The target was a galectin from Ascaridoidea, possibly a single domain of it.

Target sequence: MPVTFEHERYNLSVPFTSSMHGLQDGQRVRIVGLPNADASHFTVNLRRGDNINFHFNPRFNQGCVVMNNREYGEWQAEEYINSVPFTPGKLFTLDLVCCCGSIEIHVDGHAVGKFAIRGDLNNVDGVEVEGDVHVHSLHYNI

Starting minibinder: DPTDGLSAEQLEALLQESLRTARQLFARMDRLQAQMIVAERETGDKAEYAKLKAQLDVVQDAYMETTFKIVRYQQKLAAQ

The predicted pose of the binder on its target:
């Protein structure tokens, strides 16, 4: 059976926030993007209003990915991936996969990390992208 | 500009064709990525992973080109 893509957005001007209606187990946010040739860092946030349920921040300048959440204005404990699974100037597919209380991170068919959700994903109302990246498409299923 | 002189109907037809193509390429990318996960996690077959990655790169390039067309047609239609 072919996959039905209920939400597809193209050529999004960064920074942006695109509305969404939560993530449940098995659902994902997929971004096809291109980090700028001189990229320093970029950020993908899954938001609930002013809260950030999942913050994903590849830092080319530091050689790591920083992950966190923010609740009521307060950043929580940082978690790290000790490499950057993106290459400046090379197109990537990023999946943020909701699974069993976690986000599993896939880049180009490679599972690169996991973040245990400290809140809830079913009330996420936005996906936000900021920084040194061009977004060719954004997809999510409900 | 290859879209100069096209009617709104012609632009809409090109847009719909490009959207269809993008959806087909996206489905191919999805299947390749799923196979790559299996090759990495379940079999550890590095040669198969590399073969799939090369195919994914080709499909991703076609996808990127198609998304540029979609944006161009949408912008032209919005300017009508």
């Amino acid at each position: 059976m072919p996959v039905t893509f209920e939400h597809e957005r193209y050529n999004l001007s960064v920074p942006f926030t695109s509305s969404m209606h939560g993530l449940q187990d098995g659902q994902r946010v997929r971004i096809v993007g291109l980090p700028n040739a001189d990229a320093s860092h970029f950020t993908v946030n899954l938001r609930r209003g002013d809260n950030i349920n999942f913050h994903f921040n590849p830092r080319f300048n530091q050689g790591c990915v920083v992950m966190n959440n923010r609740e009521y204005g307060e950043w929580q404990a940082e978690e790290y991936i000790n490499s950057v699974p993106f290459t400046p100037g090379k197109l990537f597919t990023l999946d943020l996969v909701c699974c069993c209380g976690s986000i599993e991170i896939h880049v180009d068919g490679h599972a690169v990390g996991k973040f245990a959700i400290r809140g809830d994903l079913n009330n996420v109302d936005g996906v936000e992208v900021e920084g040194d990246v061009h977004v060719h498409s954004l997809h999510y299923n409900i | 500009d290859p879209t100069d002189g096209l009617s709104a109907e012609q632009l809409e037809a090109l847009l719909q064709e490009s959207l269809r193509t993008a959806r087909q390429l996206f489905a191919r990318m999805d299947r390749l990525q799923a196979q790559m996960i299996v090759a990495e996690r379940e079999t550890g077959d590095k040669a198969e992973y590399a073969k799939l990655k090369a195919q994914l790169d080709v499909v991703q390039d076609a996808y990127m080109e198609t998304t540029f067309k979609i944006v161009r047609y949408q912008q032209k239609l919005a300017a009508q």

Nothing was tested at the bench: all structures and effects on binding are model predictions.

The first trial made F26I and Q60L, and predicted affinity for the target fell sharply. In the starting design, Phe26 on helix 1 lay against the target's Phe5, Arg30 and His139, while Gln60 on helix 2 touched target Leu91 and hydrogen-bonded to Thr93 and Asp108. The variant could not be placed reliably on the target. Isoleucine lacks the ring's reach and leucine cannot form those hydrogen bonds, so either substitution could have been responsible.

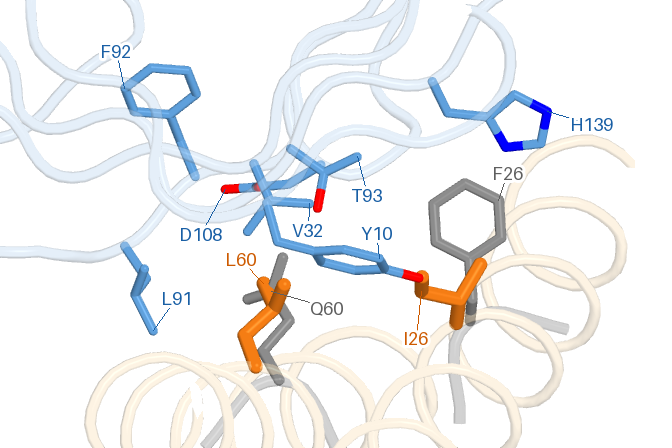
Q60L and F26I near target Val32, Leu91, Thr93, Asp108 and His139, with old side chains in gray, new ones in orange and target residues in blue. In every panel, a dashed line is a polar contact in that particular model; some don't hold up in repeat predictions, and the text doesn't count them.

The next trial evaluated L56K with Y63R, and this binder was predicted to bind much more weakly than the running best, still the starting design. On helix 2, Leu56 had touched target Asp108, and Tyr63 had covered Val32 and Ser137, hydrogen-bonding to the serine. No convincing complex emerged. A charged arginine seems a poor substitute for a ring lying over a valine, though its effect was not separated from the lysine's.

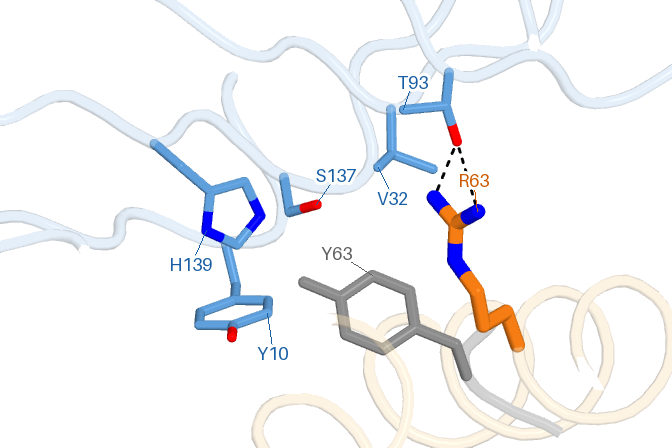
Y63R beside target Tyr10, Val32, Thr93, Ser137 and His139.

D30E and F68Y, when placed in the running best, shifted predicted binding strongly in the target's favor, making a much better design. Binder Glu30 kept the aspartate's salt bridge to target Arg30 with a side chain one methylene longer. Tyr68 kept the phenylalanine's contact with target His136 and also reached Asn11. Nearby, binder Thr67 gained a hydrogen bond to Asn11, Phe26 exchanged His139 for Val32, and Gln33 moved from Thr93 and Gly109 to Asp108. The helices may simply have seated better, and neither substitution can take the credit alone. Both were carried forward.

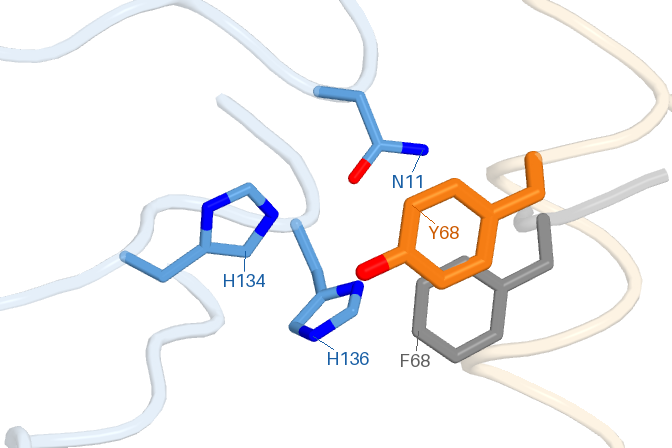
F68Y beside target Asn11, His134 and His136.

With Q33H, predicted affinity rose. Gln33 on helix 1 had rested against Asp108 in a target loop, and His33 did the same, so the contacts do not explain the gain. An imidazole, which can carry some positive charge, is a plausible neighbor for a carboxylate. His33 joined the running best.

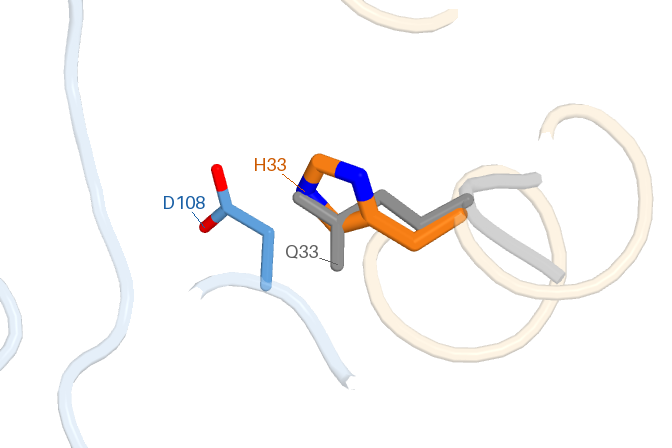
Q33H beside target Asp108.

M64L was evaluated next, and the binder was expected to bind far more weakly than the running best. Met64 on helix 2 had touched both Leu91 and His136 of the target, whereas the leucine variant found no dependable binding position. Since both side chains are hydrophobic, I would suspect shape: a long, unbranched methionine may fit between these residues better than a branched replacement.

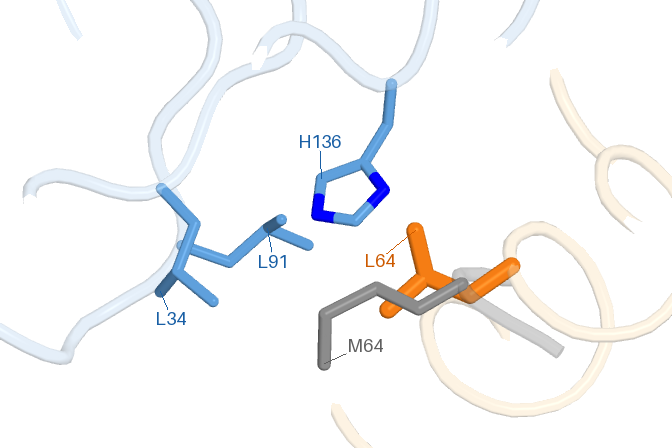
M64L among target Leu34, Leu91 and His136.

Placing T67H in the running best caused a large unfavorable shift in predicted binding. Thr67 on helix 2 had nestled against target Tyr10 and His136, hydrogen-bonded to Asn11 and His136, and made a backbone hydrogen bond with Asn11. With histidine, the complex became too uncertain to read. A small hydroxyl-bearing residue lets a helix approach closely, and the ring probably needed more room than the site offered.

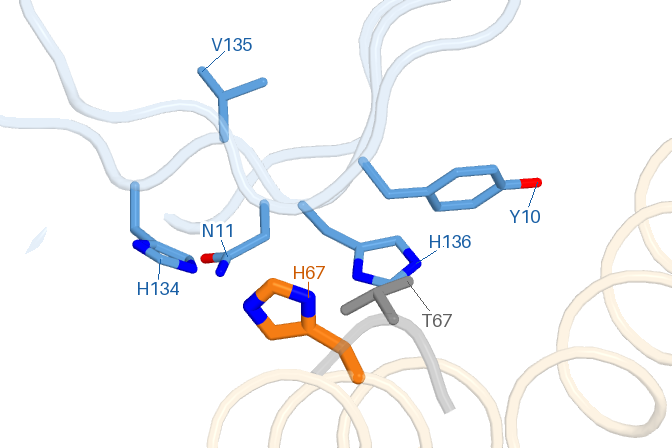
T67H near target Tyr10, Asn11, His134 and His136.

When Q60V and T67Q were made together, predicted affinity dropped steeply. Binder Gln60 by now touched only target Leu91, while Thr67 still held its network with Tyr10, Asn11 and His136. The variant had no trustworthy placement. Glutamine can hydrogen-bond but is much longer than threonine, so crowding would fit both replacements at 67, although the short valine at 60 may have contributed.

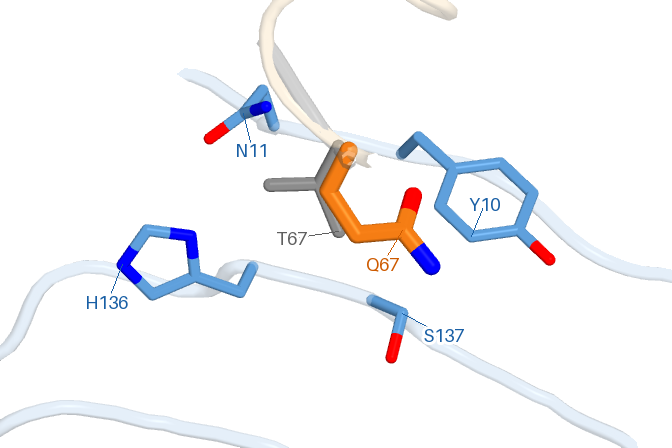
T67Q near target Tyr10, Asn11, His136 and Ser137, with the variant laid onto the earlier design's pose.

The following trial evaluated F26H, I37V, Y63W and V71A, and this binder was predicted to bind about as strongly as the running best. His26 retained target Arg30 and Thr93, adding a hydrogen bond to the threonine but losing Val32. Val37 kept His110 without reaching Gly109. Trp63 gave up the hydrogen bond to Ser137 while spreading over Val32, Leu91, His136 and Ser137, and Ala71 touched Tyr10 as well as Asn11.

Elsewhere, binder Met29 reached target Leu91, and Thr67 lost its hydrogen bonds to Asn11 and its packing against His136. Gains and losses may have cancelled, and none of the substitutions was kept.

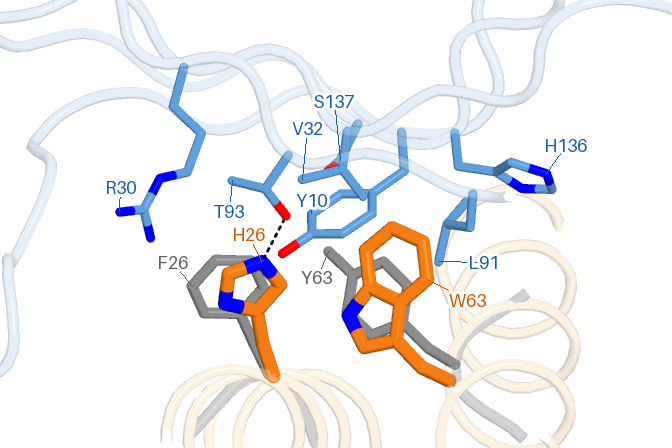
Y63W and F26H near target Arg30, Val32, Leu91, Thr93, His136 and Ser137.

E30D, H33D, R41Y and I70R, placed in the running best, made predicted binding much worse. Binder Glu30 had paired with target Arg30, His33 had touched Asp108, Arg41 had hydrogen-bonded to His110, and Ile70 had leaned on Tyr10. No reliable complex remained to inspect. An aspartate facing Asp108 and a charge replacing the hydrophobic contact at 70 were both plausible liabilities, but the loss could not be apportioned.

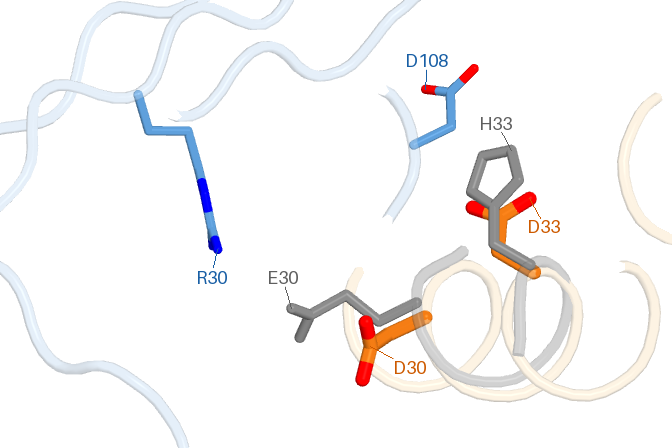
H33D and E30D near target Asp108 and Arg30, with the variant laid onto the earlier design's pose.

With R23Q, affinity was predicted to decrease greatly. Arg23 on helix 1 had formed a salt bridge with Glu8 on a target strand, and the glutamine variant could not be docked with any certainty. Glutamine is still polar but is shorter and neutral, which suggests that the charge pair was an important anchor.

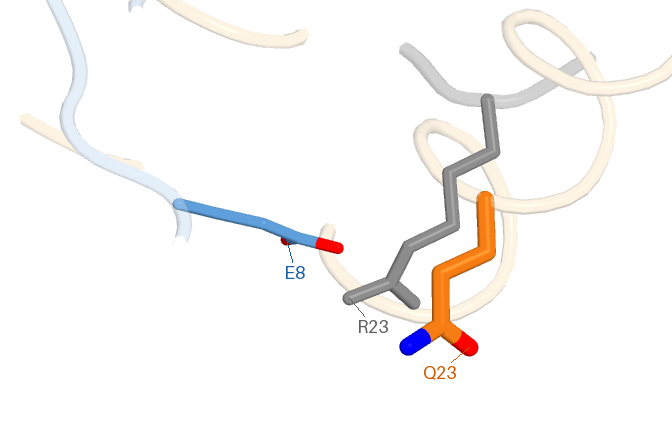
R23Q beside target Glu8.

Evaluated alone, L19R gave a binder expected to bind much more weakly than the running best. Leu19 on helix 1 had lain against the ring of target Tyr10, and with arginine the binder's position was unresolved. Although target Glu8 was nearby, a further positive charge apparently could not make up for a compact hydrophobic contact.

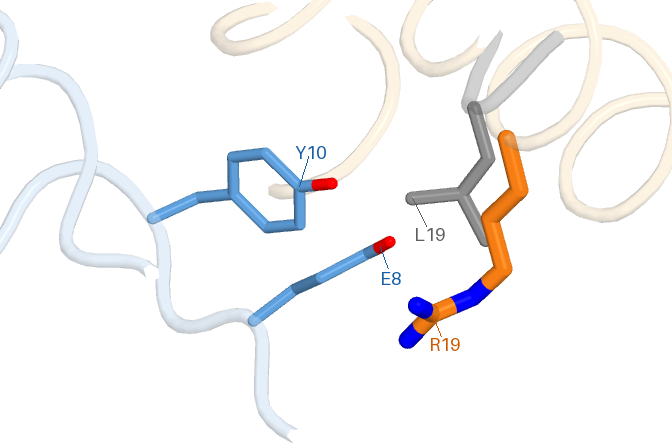
L19R near target Glu8 and Tyr10.

Putting F26K into the running best shifted predicted binding heavily for the worse. Binder Phe26 had sat over target Arg30, Val32 and Thr93, and the lysine variant yielded no credible complex. Lysine would bring a positive charge close to Arg30 and onto a partly nonpolar patch, which probably explains why it fared badly where a largely neutral histidine had been accommodated.

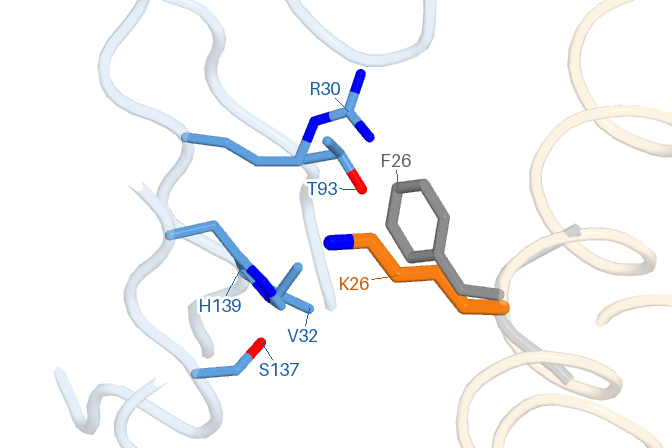
F26K near target Arg30, Val32, Thr93, Ser137 and His139, with the variant laid onto the earlier design's pose.

When R23S and I37K were combined, predicted affinity fell a long way. The binder shifted on the target, and neither new side chain held a lasting contact. Ser23 lost the salt bridge to target Glu8, Lys37 lost the isoleucine's contacts with Gly109 and His110, and binder Glu30 parted from target Arg30. Given R23Q, removing the arginine may have been enough, leaving the lysine's share unknown.

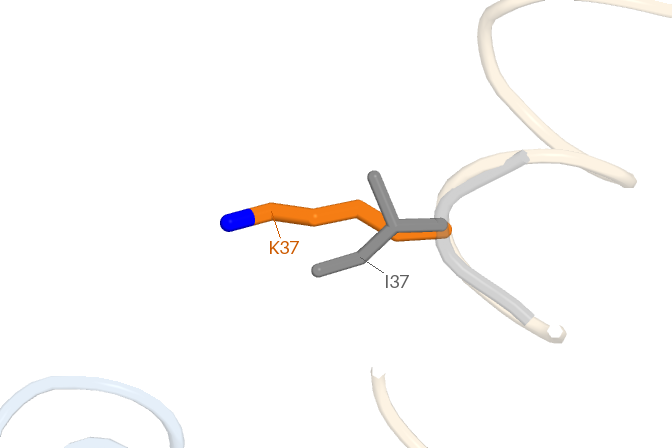
I37K, with the old binder laid onto the new pose.

I70T was evaluated next, and this binder was predicted to bind far more weakly than the running best. Ile70 on helix 2 had contacted target Tyr10, the ring also used by binder Leu19 and Thr67. The threonine variant had no well-defined place on the target. Threonine keeps the beta branch but is smaller and polar, so the site seems to need hydrophobic bulk.

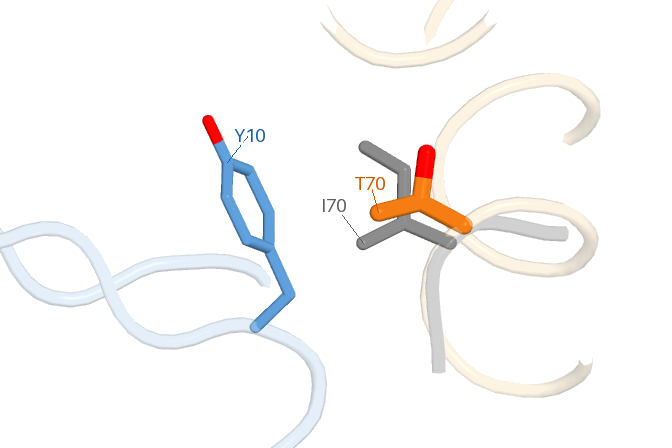
I70T beside target Tyr10, with the variant laid onto the earlier design's pose.

F26L, K53D, Q60E and V71Q, when placed in the running best, shifted predicted binding favorably. Leu26 only grazed target Arg30, Val32 and His139. Binder Lys53 had sat near target Lys90, and Asp53 removed that like-charge pairing without making a stable contact of its own. Glu60 still touched Leu91, while Gln71 kept the valine's contact with Asn11 and added a hydrogen bond to its backbone.

In addition, binder Glu30 now lay against target Arg30, Glu40 hydrogen-bonded to His110, and Tyr63 hydrogen-bonded to His139. Relieved repulsion and a slightly different seating could both have helped, but no single substitution was isolated. All four were carried forward.

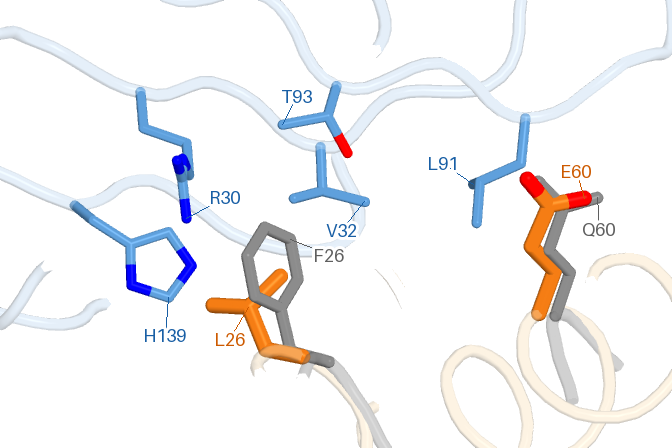
F26L and Q60E near target Arg30, Val32, Leu91, Thr93 and His139.

With Q71L, predicted affinity stayed about where it was. Leu71 on helix 2 still touched target Asn11 but could not hydrogen-bond to its backbone. That bond therefore seemed dispensable, or was offset by leucine's packing, and was unlikely to explain the preceding gain alone. Gln71 stayed.

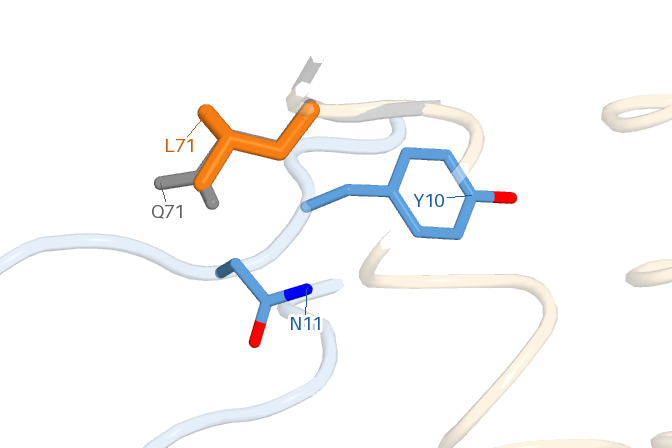
Q71L near target Tyr10 and Asn11.

Another trial evaluated L26F, H33E, I37E and M64I, and the binder was expected to bind more weakly than the running best. Phe26 regained fuller contact with target Arg30, Val32 and Thr93. Glu33 still touched Asp108 but set like charges together, Glu37 kept His110 and lost Gly109, and Ile64 retained both Leu91 and His136.

Binder Glu30 lost its packing against target Arg30, and the hydrogen bonds from Glu40 to His110 and Tyr63 to His139 disappeared. Those contacts had arrived with Leu26 and left with it, hinting that the smaller residue allowed them. Repulsion at 33 was an equally reasonable suspect for the decline.

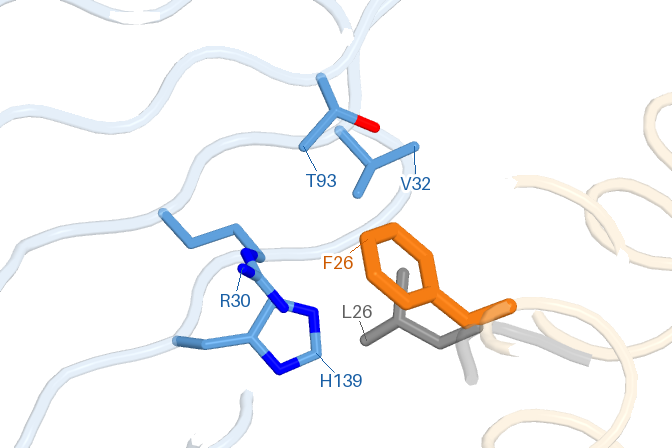
L26F near target Arg30, Val32, Thr93 and His139.

E40Y, placed in the running best, left predicted binding essentially unchanged. Glu40 on helix 1 had hydrogen-bonded to target His110, whereas Tyr40 made no persistent contact. The bond apparently contributed little, as is common for exposed polar contacts that compete with water. Glu40 was retained.

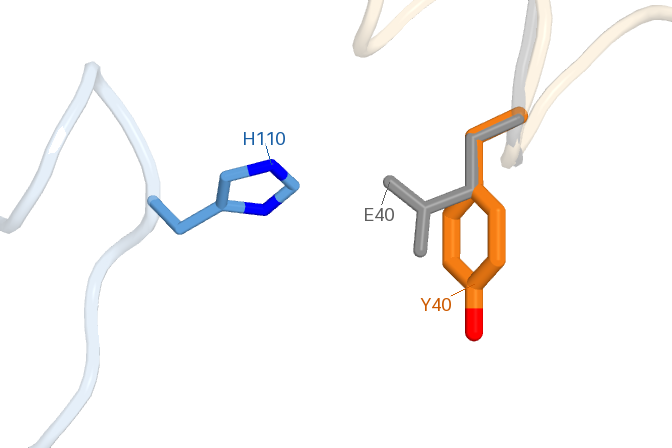
E40Y beside target His110.

With R23E, E30K, E40K and I70V together, predicted affinity decreased sharply. Binder Arg23 and Glu30 had formed salt bridges to target Glu8 and Arg30, Glu40 had bonded to His110, and Ile70 had touched Tyr10. No dependable complex was found. Reversing the charges at 23 and 30 would turn both bridges into repulsions, the likeliest cause, though the other substitutions may have added to it.

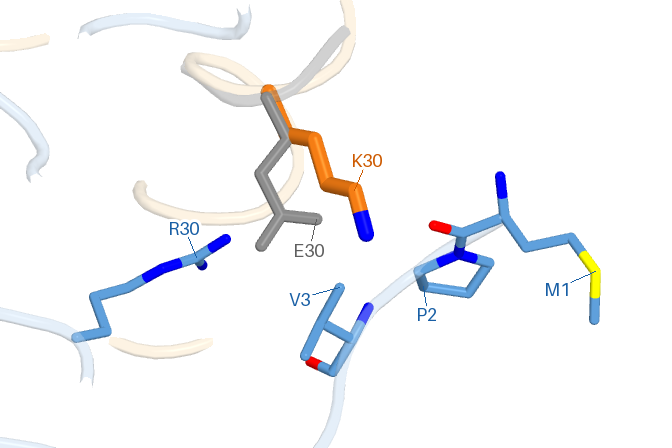
E30K near target Met1, Pro2, Val3 and Arg30, with the variant laid onto the earlier design's pose.

The best design overall carried F26L, D30E, Q33H, K53D, Q60E, F68Y and V71Q. It had a confidently modelled interface and was predicted to bind far better than the start.

Final sequence: DPTDGLSAEQLEALLQESLRTARQLLARMERLHAQMIVAERETGDKAEYAKLDAQLDVVEDAYMETTYKIQRYQQKLAAQ

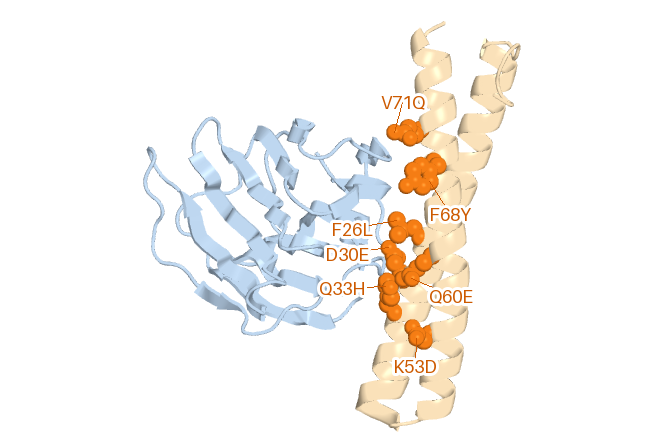
The final complex, with the target in pale blue, the binder in pale orange and side chains that differ from the start as orange spheres.

For this target, the predictions favored hydrophobic side chains at binder positions 19 and 70, leucine and isoleucine, against target Tyr10. They favored a small threonine at 67 beside Asn11 and His136, methionine at 64 against Leu91 and His136, and arginine at 23 opposite Glu8. Single substitutions at each of these positions were very costly. With less direct evidence, they also favored an acid at binder position 30 facing target Arg30, an aromatic ring at 63 over Val32 and Ser137, and tyrosine at 68 by Asn11 and His136.

Around that core, histidine was preferred to glutamine at 33 beside target Asp108, and position 26 suited an uncharged residue, with leucine sufficient. Ile37 against Gly109 and His110 and Glu60 against Leu91 belonged to the best design but were never tested alone, while positions 40 and 71 tolerated change. The predictions argued against charged or small polar replacements for the hydrophobic partners of Tyr10, larger residues at 67 and leucine at 64. They also disfavored losing or reversing the salt bridges, and placing like charges near target Arg30, Asp108 or, more tentatively, Lys90.